# Mutating a nanobody against a putative CoA-binding domain protein

The target was a putative CoA-binding domain protein from Heliobacteriaceae.

Target sequence: MEDLISSMLKQKVWVVAGSFRSEEKWAYKIYRKLKQKGYTVYALNKAVKEVDGDPTYPELKDLPQVPQVINLVTPPEVSRKLVDESKAVGIDYVWFQPGAESAEAIEAAEKAGLKVLHNACVYALHN

Starting nanobody, numbered sequentially along the chain: EVQLVESGGGLVQPGGSLRLSCAASGFNFGITLMSWVRQAPGKGLEWVAVILPILDITDYVDSVKGRFTISRDNAKKSLYLQMNSLRAEDTAVYYCARDNGLSYRSVSGIDVRGQGTLVTVSS

The two are predicted to dock like this:
């Protein structure tokens, strides 16, 4: 876990998938924090044209370069599709934020050979 | 078992400062969203602040923004709330809380909380 977290945080190019409609959205806050920390970060969204003064991108293939990390702040069904798309474009790390994960999506990402971080639901720690 | 133990409350004059601490055990603190919530006398529970794991992204209820700072130390499994420029309306029992992350700026996502620590702001 800590080795995976450390390895992921060393990657320079990230994409955040989620809603950027307002500064109050988690995807927006995560995007802004990653910029503040000096990462190259892109915003993946089809509906909103900009975030924090930067362009958004509707598809992973539209990104200026292939990111190493995708941070998923999407509903589980959207996250599941983005796992497959991430593998197809060559993204190495998938980080599910709370509420973005499902057993199916995590399993699919692991079987695809992606390095998966999910905000482990604490009841897995109590079983 | 999951345990959250708050400390650092007390009596303080308006304009003063307090630092609350919370010791966490029984779960993977380093990947868990954590919140402070409070309950003023005769009132319901109010969400105060949240901190996301790993990147330490934070958010605050508007009434405390600029005065309170939430922080965490994953190595010590500890959550903190630095409270500056305290006001009488900040008087409450403050709870350290585990947050499932599914409810934004809300107590609805709190699945575990401690017994609380009383903060009294009075002249």
């Amino acid at each position: 876990m800590e080795d995976l977290i450390s390895s992921m945080l060393k990657q320079k190019v990230w994409v955040v998938a989620g809603s950027f409609r307002s500064e109050e959205k988690w995807a927006y806050k995560i995007y802004r924090k990653l910029k503040q920390k000096g990462y190259t970060v892109y915003a993946l969204n089809k509906a909103v044209k900009e975030v924090d003064g930067d362009p958004t991108y509707p598809e992973l293939k539209d990104l200026p370069q292939v990111p190493q990390v995708i941070n998923l702040v999407t509903p589980p069904e959207v996250s599941r599709k983005l796992v497959d798309e991430s593998k197809a474009v060559g993204i190495d790390y998938v980080w599910f934020q709370p509420g973005a994960e499902s057993a199916e999506a995590i399993e699919a990402a692991e079987k695809a050979g992606l390095k998966v971080l999910h905000n482990a639901c604490v009841y897995a720690l109590h079983n | 078992e999951v345990q959250l133990v708050e400390s650092g409350g007390g009596l303080v004059q308006p304009g003063g400062s307090l630092r609350l601490s919370c010791a966490a055990s029984g779960f993977n603190f380093g990947i868990t969203l954590m919140s402070w919530v409070r309950q003023a006398p005769g009132k319901g529970l109010e969400w105060v602040a949240v901190i996301l794991p790993i990147l330490d992204i934070t958010d605050y209820v508007d009434s405390v923004k600029g005065r309170f700072t939430i922080s965490r130390d994953n190595a010590k499994k500890s959550l903190y709330l630095q409270m500056n420029s305290l006001r009488a309306e900040d008087t409450a029992v403050y709870y350290c809380a585990r947050d499932n992350g599914l409810s934004y700026r809300s107590v609805s996502g709190i699945d575990v909380r401690g017994q609380g620590t009383l903060v009294t702001v009075s002249s």

All structures and binding effects here were predicted rather than measured, so they may be mistaken.

## Round 1: D56L/I57F

D56L/I57F, in the nanobody's CDR2, was predicted to weaken binding. In the parent, I57 lay against the target's helical residues W26, K29, I30 and K33, while D56 only grazed K33. The variant could not be placed reliably. A phenyl ring may have fitted that surface less well than isoleucine, though the lost charge at 56 could also have mattered. The starting design remained the parent.

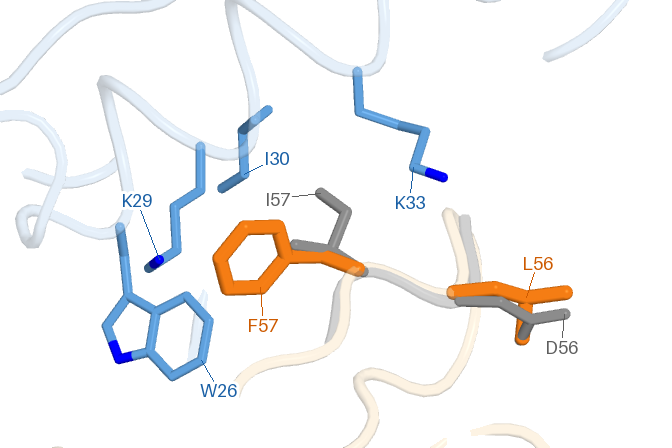
D56L/I57F overlaid on the parent's pose, with old side chains gray, new ones orange, and target W26, K29, I30 and K33 blue. In every panel, a dashed line is a polar contact in that particular model; the text goes by what most predictions agree on, which may be fewer bonds.

## Round 2: F27V/L55P

F27V/L55P weakened predicted binding and was dropped. F27, in CDR1, had no lasting target contact, whereas L55, in CDR2, nestled against target L34, K37 and W95. No dependable pose emerged. Proline offers less hydrophobic reach and restricts the backbone, which may have disturbed this patch, although F27V could also have altered CDR1's shape.

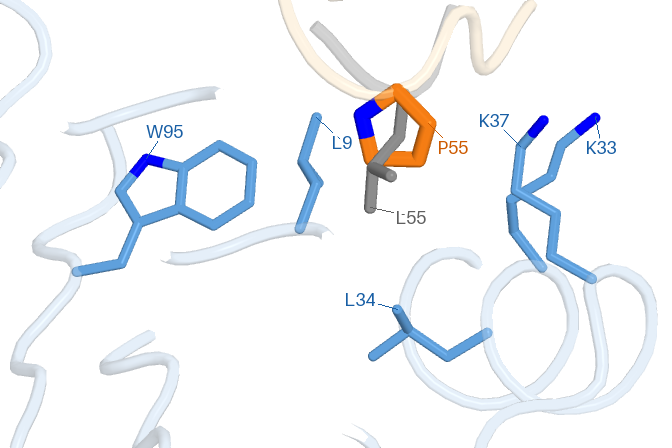
L55P overlaid on the parent's pose, with target L34, K37 and W95.

## Round 3: T32S/L52E

T32S/L52E was predicted to strengthen binding greatly, and the variant became the parent. Position 32, in CDR1, made no steady contact before or after. In CDR2, L52 had rested on target W26, while E52 only brushed W26 and W95. The pose shifted, and nanobody I31 lost its contact with target A120. These thinner contacts did not explain the gain, and neither mutation could be credited alone.

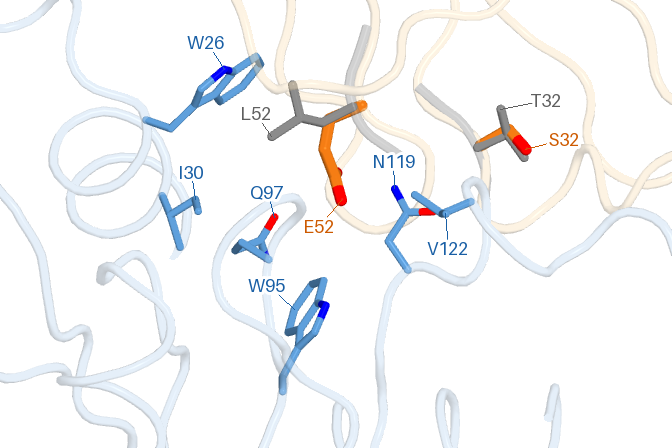
T32S/L52E with target W26, I30, W95 and Q97.

## Round 4: S103D/Y104P

Predicted binding was essentially unchanged by S103D/Y104P in CDR3, so the parent stayed. Neither residue at 103 engaged the target. Y104 had touched target E24 and K29 and hydrogen-bonded to the E24 backbone, whereas P104 sat against W26. The tyrosine's hydrogen bond therefore seemed dispensable, perhaps because proline's contact with the indole ring compensated.

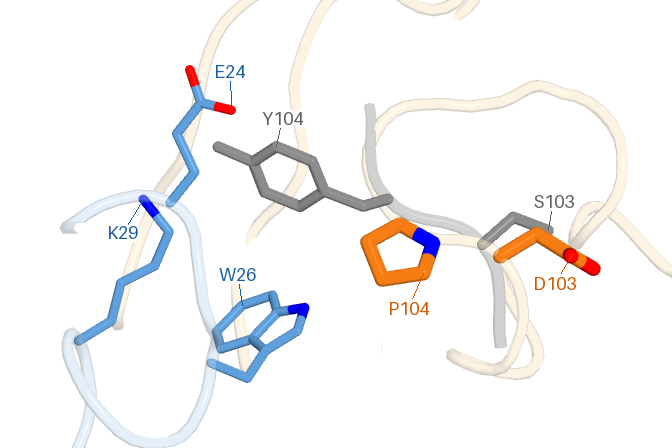
S103D/Y104P with target E24, W26 and K29.

## Round 5: L55I/L102F

L55I/L102F was predicted to weaken binding sharply and was discarded. The parent's L55 contacted target L34, K37 and W95, and its L102, in CDR3, leaned on the target loop residue P98. The variant had no trustworthy pose. Isoleucine branches closer to the backbone than leucine, so shape may have mattered at 55, but the larger ring at 102 could have contributed.

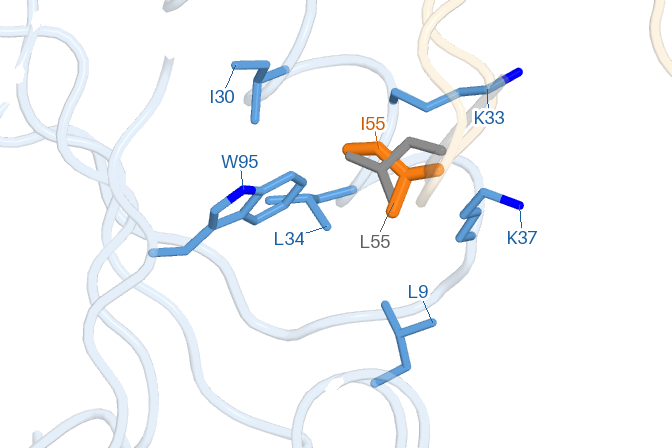
L55I with target L34, K37 and W95.

## Round 6: D56Q/I57Y

With D56Q/I57Y, predicted binding became much weaker, and the parent was kept. No reliable pose showed what replaced I57's contacts with target W26, K29, I30 and K33. Both aromatic replacements at 57 had now accompanied losses, suggesting limited room against the helix. Both variants also removed D56, however, whose negative charge may have suited nearby target K33.

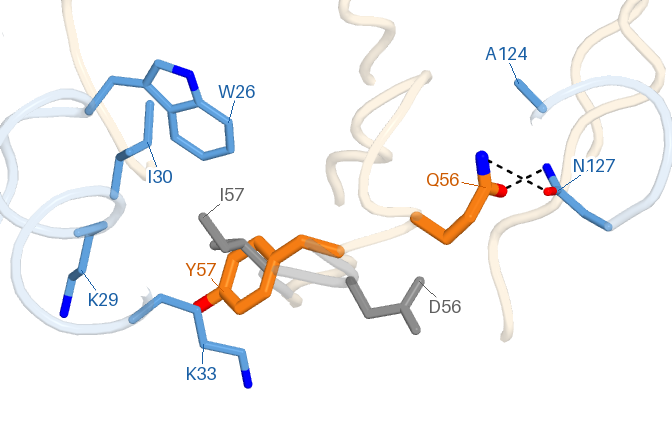
D56Q/I57Y with target W26, K29, I30 and K33.

## Round 7: G101S/Y104P

The CDR3 pair G101S/Y104P was predicted to strengthen binding and was carried forward. G101 had skimmed target P98, and S101 lightly touched both P98 and G99. P104 gave up the tyrosine's hydrogen bond and packing for glancing contacts with target E24 and W26. Between them, nanobody L102 gained packing against target W26 and Q97.

Replacing glycine and introducing proline both limit backbone freedom, so the pair may have held L102 in a more useful position. Y104P had been neutral alongside S103D, which pointed to G101S or the combination.

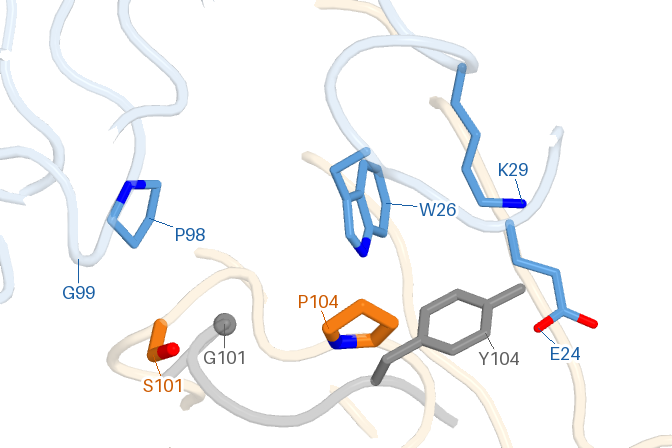
G101S/Y104P with target E24, W26, P98 and G99.

## Round 8: I54L/L102K

I54L/L102K weakened predicted binding substantially and was rejected. In CDR2, I54 had reached target I5, L9 and W95, but L54 missed L9. L102 had contacted target W26, Q97 and P98, with a backbone hydrogen bond to P98, while K102 packed only against G99. New contacts from nanobody I31, L33 and P104 evidently did not compensate. A poorer fit at 54 and a charge near nonpolar surface at 102 were both plausible causes.

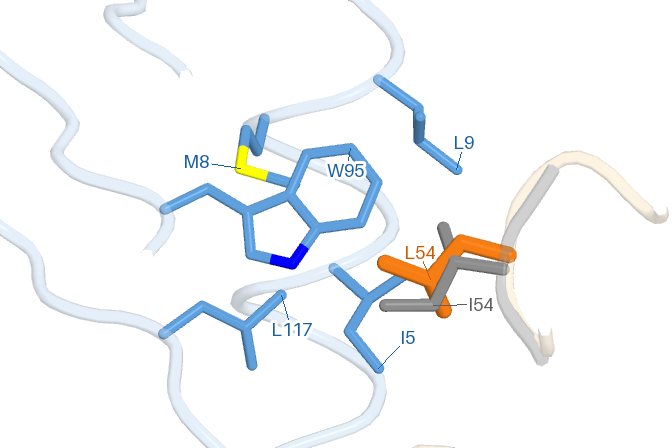
I54L with target I5, L9 and W95.

## Round 9: N28Y/L102V

N28Y/L102V left predicted binding about level and was not adopted. In CDR1, N28 had no steady contact, and Y28 merely grazed target M1 and E2. V102 traded leucine's packing and backbone hydrogen bond for contact with target G99. Meanwhile, nanobody L33 and P104 settled against target W26, and P104 also met K29, possibly offsetting the loss. Leucine's particular contacts at 102 thus appeared replaceable.

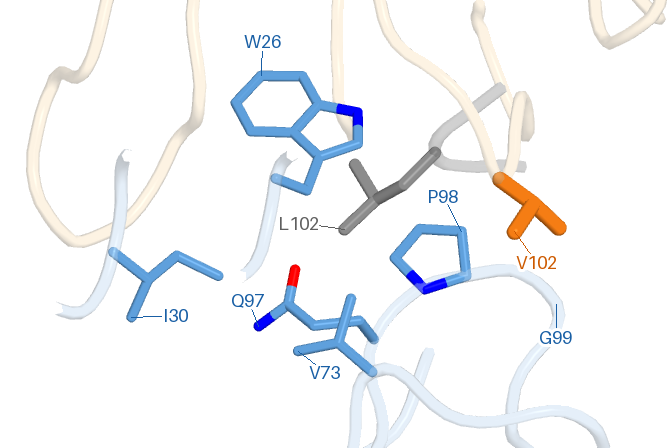
L102V with target W26, Q97, P98 and G99.

## Round 10: N100Y/L102F

N100Y/L102F made little difference to predicted binding, so the parent stood. In CDR3, Y100 packed against target P98, which N100 had only brushed. F102 exchanged leucine's contacts, including the hydrogen bond, for target V73, T74 and G99. Nanobody L33 and P104 gained contact with target W26, and I54 with L117. Phenylalanine was tolerated at 102 here, making L55I the likelier culprit in round 5, although the parents differed.

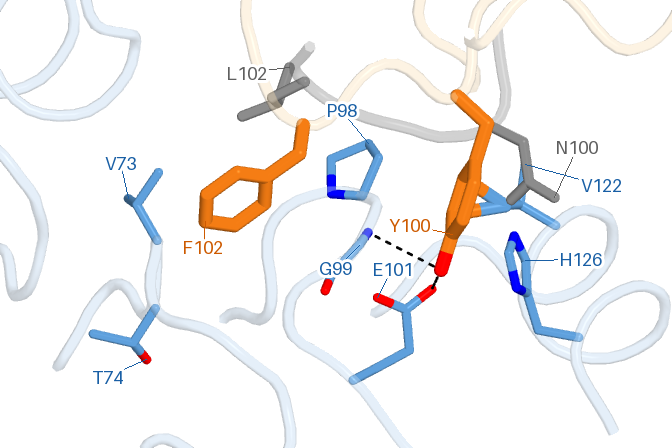
N100Y/L102F with target V73, T74, P98 and G99.

## Round 11: I54W/L102F

I54W/L102F was predicted to weaken binding severely and was set aside. The variant yielded no convincing pose. Since L102F had been tolerated alongside N100Y, suspicion fell on I54W. The parent's I54 sat between helical I5 and L9 and strand residue W95 of the target, a hydrophobic site that probably could not accommodate tryptophan.

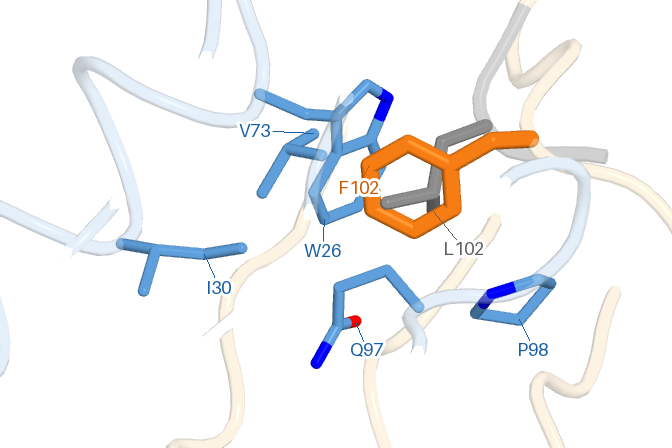
L102F with target W26, V73, Q97 and P98.

## Round 12: N28T/S101A

N28T/S101A strengthened predicted binding and gave the new parent. Position 28 had no steady contact either way. Where S101 had only skimmed the target, A101 packed against W26 and Q97 and formed a backbone-to-backbone hydrogen bond with P98. Nanobody L102 left those residues for target V73, while L33 gained packing with W26 and N100 with P98.

Alanine seemingly took over leucine's former site, where a methyl group may have suited the tryptophan better than a hydroxyl. A contribution from N28T could not be excluded.

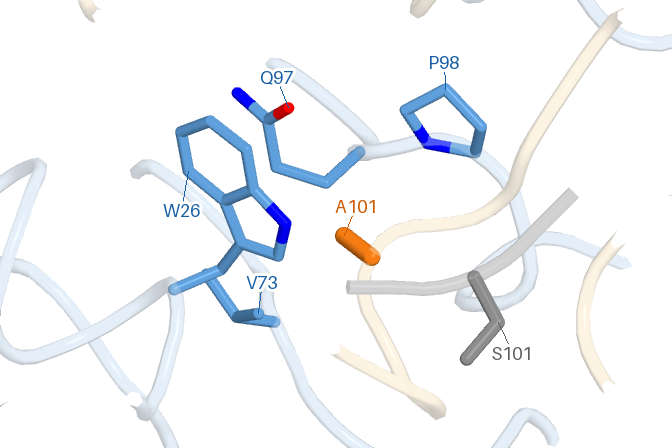
S101A with target W26, V73, Q97 and P98, the previous nanobody overlaid on the new pose.

## Round 13: L55E/N100Y

Much weaker binding was predicted for L55E/N100Y, which was dropped. The parent's L55 lay among target I30, L34, K37 and W95, and N100 rested on P98. The variant could not be positioned with confidence. N100Y had been tolerated in an earlier background, so the likelier cost was burying glutamate in a largely hydrophobic patch, despite the nearby lysine.

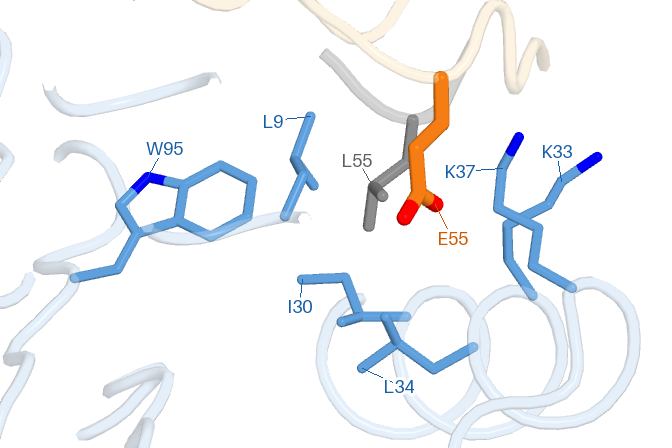
L55E overlaid on the parent's pose, with target I30, L34, K37 and W95.

## Round 14: E52L/N100V

E52L/N100V was predicted to weaken binding, leaving the parent in place. E52 had packed against target W26, and the restored leucine added I30. V100 left target P98 for C121 and a backbone hydrogen bond with G99. The pose shifted: despite new contacts elsewhere, nanobody L33 and A101 lost target W26, and D59 lost its packing against K29. Together with round 3, this suggested that glutamate at 52 favored a better overall orientation, though neither round isolated it.

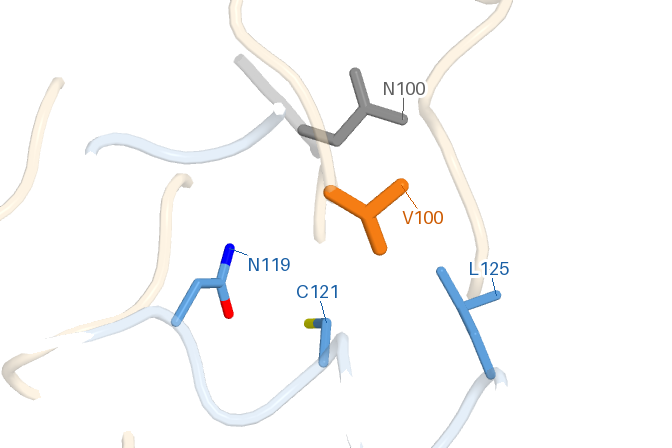
N100V with target N119, C121 and L125, the parent overlaid on the new pose.

## Round 15: I54L/A101F

I54L/A101F greatly weakened predicted binding and was not kept. F101 retained alanine's contacts and added target I30 and V73, but nanobody L102 lost V73 and L55 lost W95. L54 again missed target L9. The ring may have crowded its neighbors, while the heavy losses in both I54L variants also cast doubt on leucine at 54.

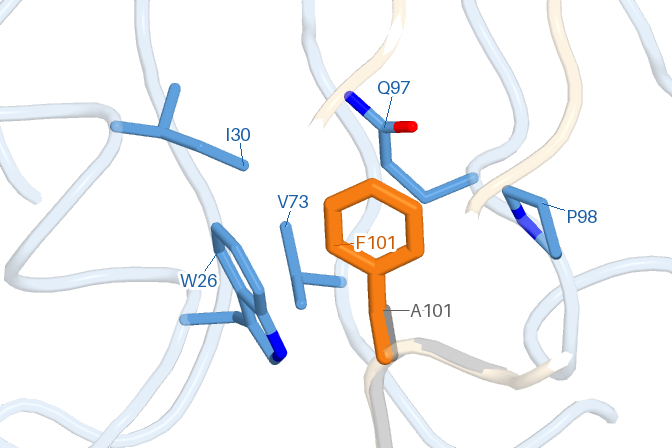
A101F with target W26, I30, V73, Q97 and P98.

## The final design: N28T/T32S/L52E/G101A/Y104P

The best design came from round 12 and included the mutations retained from rounds 3 and 7. It was predicted to bind far more strongly than the start, with a confidently modelled interface.

Final sequence: EVQLVESGGGLVQPGGSLRLSCAASGFTFGISLMSWVRQAPGKGLEWVAVIEPILDITDYVDSVKGRFTISRDNAKKSLYLQMNSLRAEDTAVYYCARDNALSPRSVSGIDVRGQGTLVTVSS

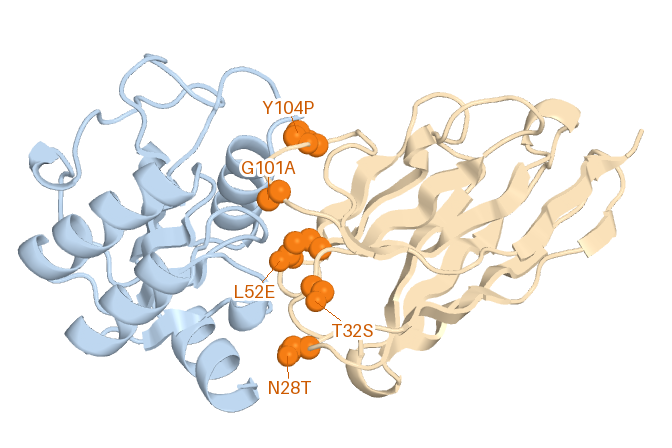
The final complex, with the target pale blue, the nanobody pale orange and side chains differing from the start as orange spheres.

## What this target wanted from a binder

The predictions favored an aliphatic CDR2 core: I54 against target I5, L9 and W95, L55 against I30, L34, K37 and W95, and I57 along the helix bearing W26. Nanobody L33, V50, E52 and A101 also gathered around W26. Glutamate at 52 and a small alanine at 101 were favored, though each arrived with another mutation.

Nanobody D59 and R105 supplied complementary charges, forming salt bridges with target K29 and E24 respectively, and I31 contacted target M1, L117 and N119. None of these three was varied. CDR3 allowed some latitude, accepting leucine, valine or phenylalanine at 102 and tyrosine or proline at 104 in suitable combinations.

The predictions disfavored variants with leucine or tryptophan at 54, proline, isoleucine or glutamate at 55, aromatics at 57 or 101, or lysine at 102, all tested only in pairs. Overall, they favored preserving the shape of the CDR2 core over adding bulk.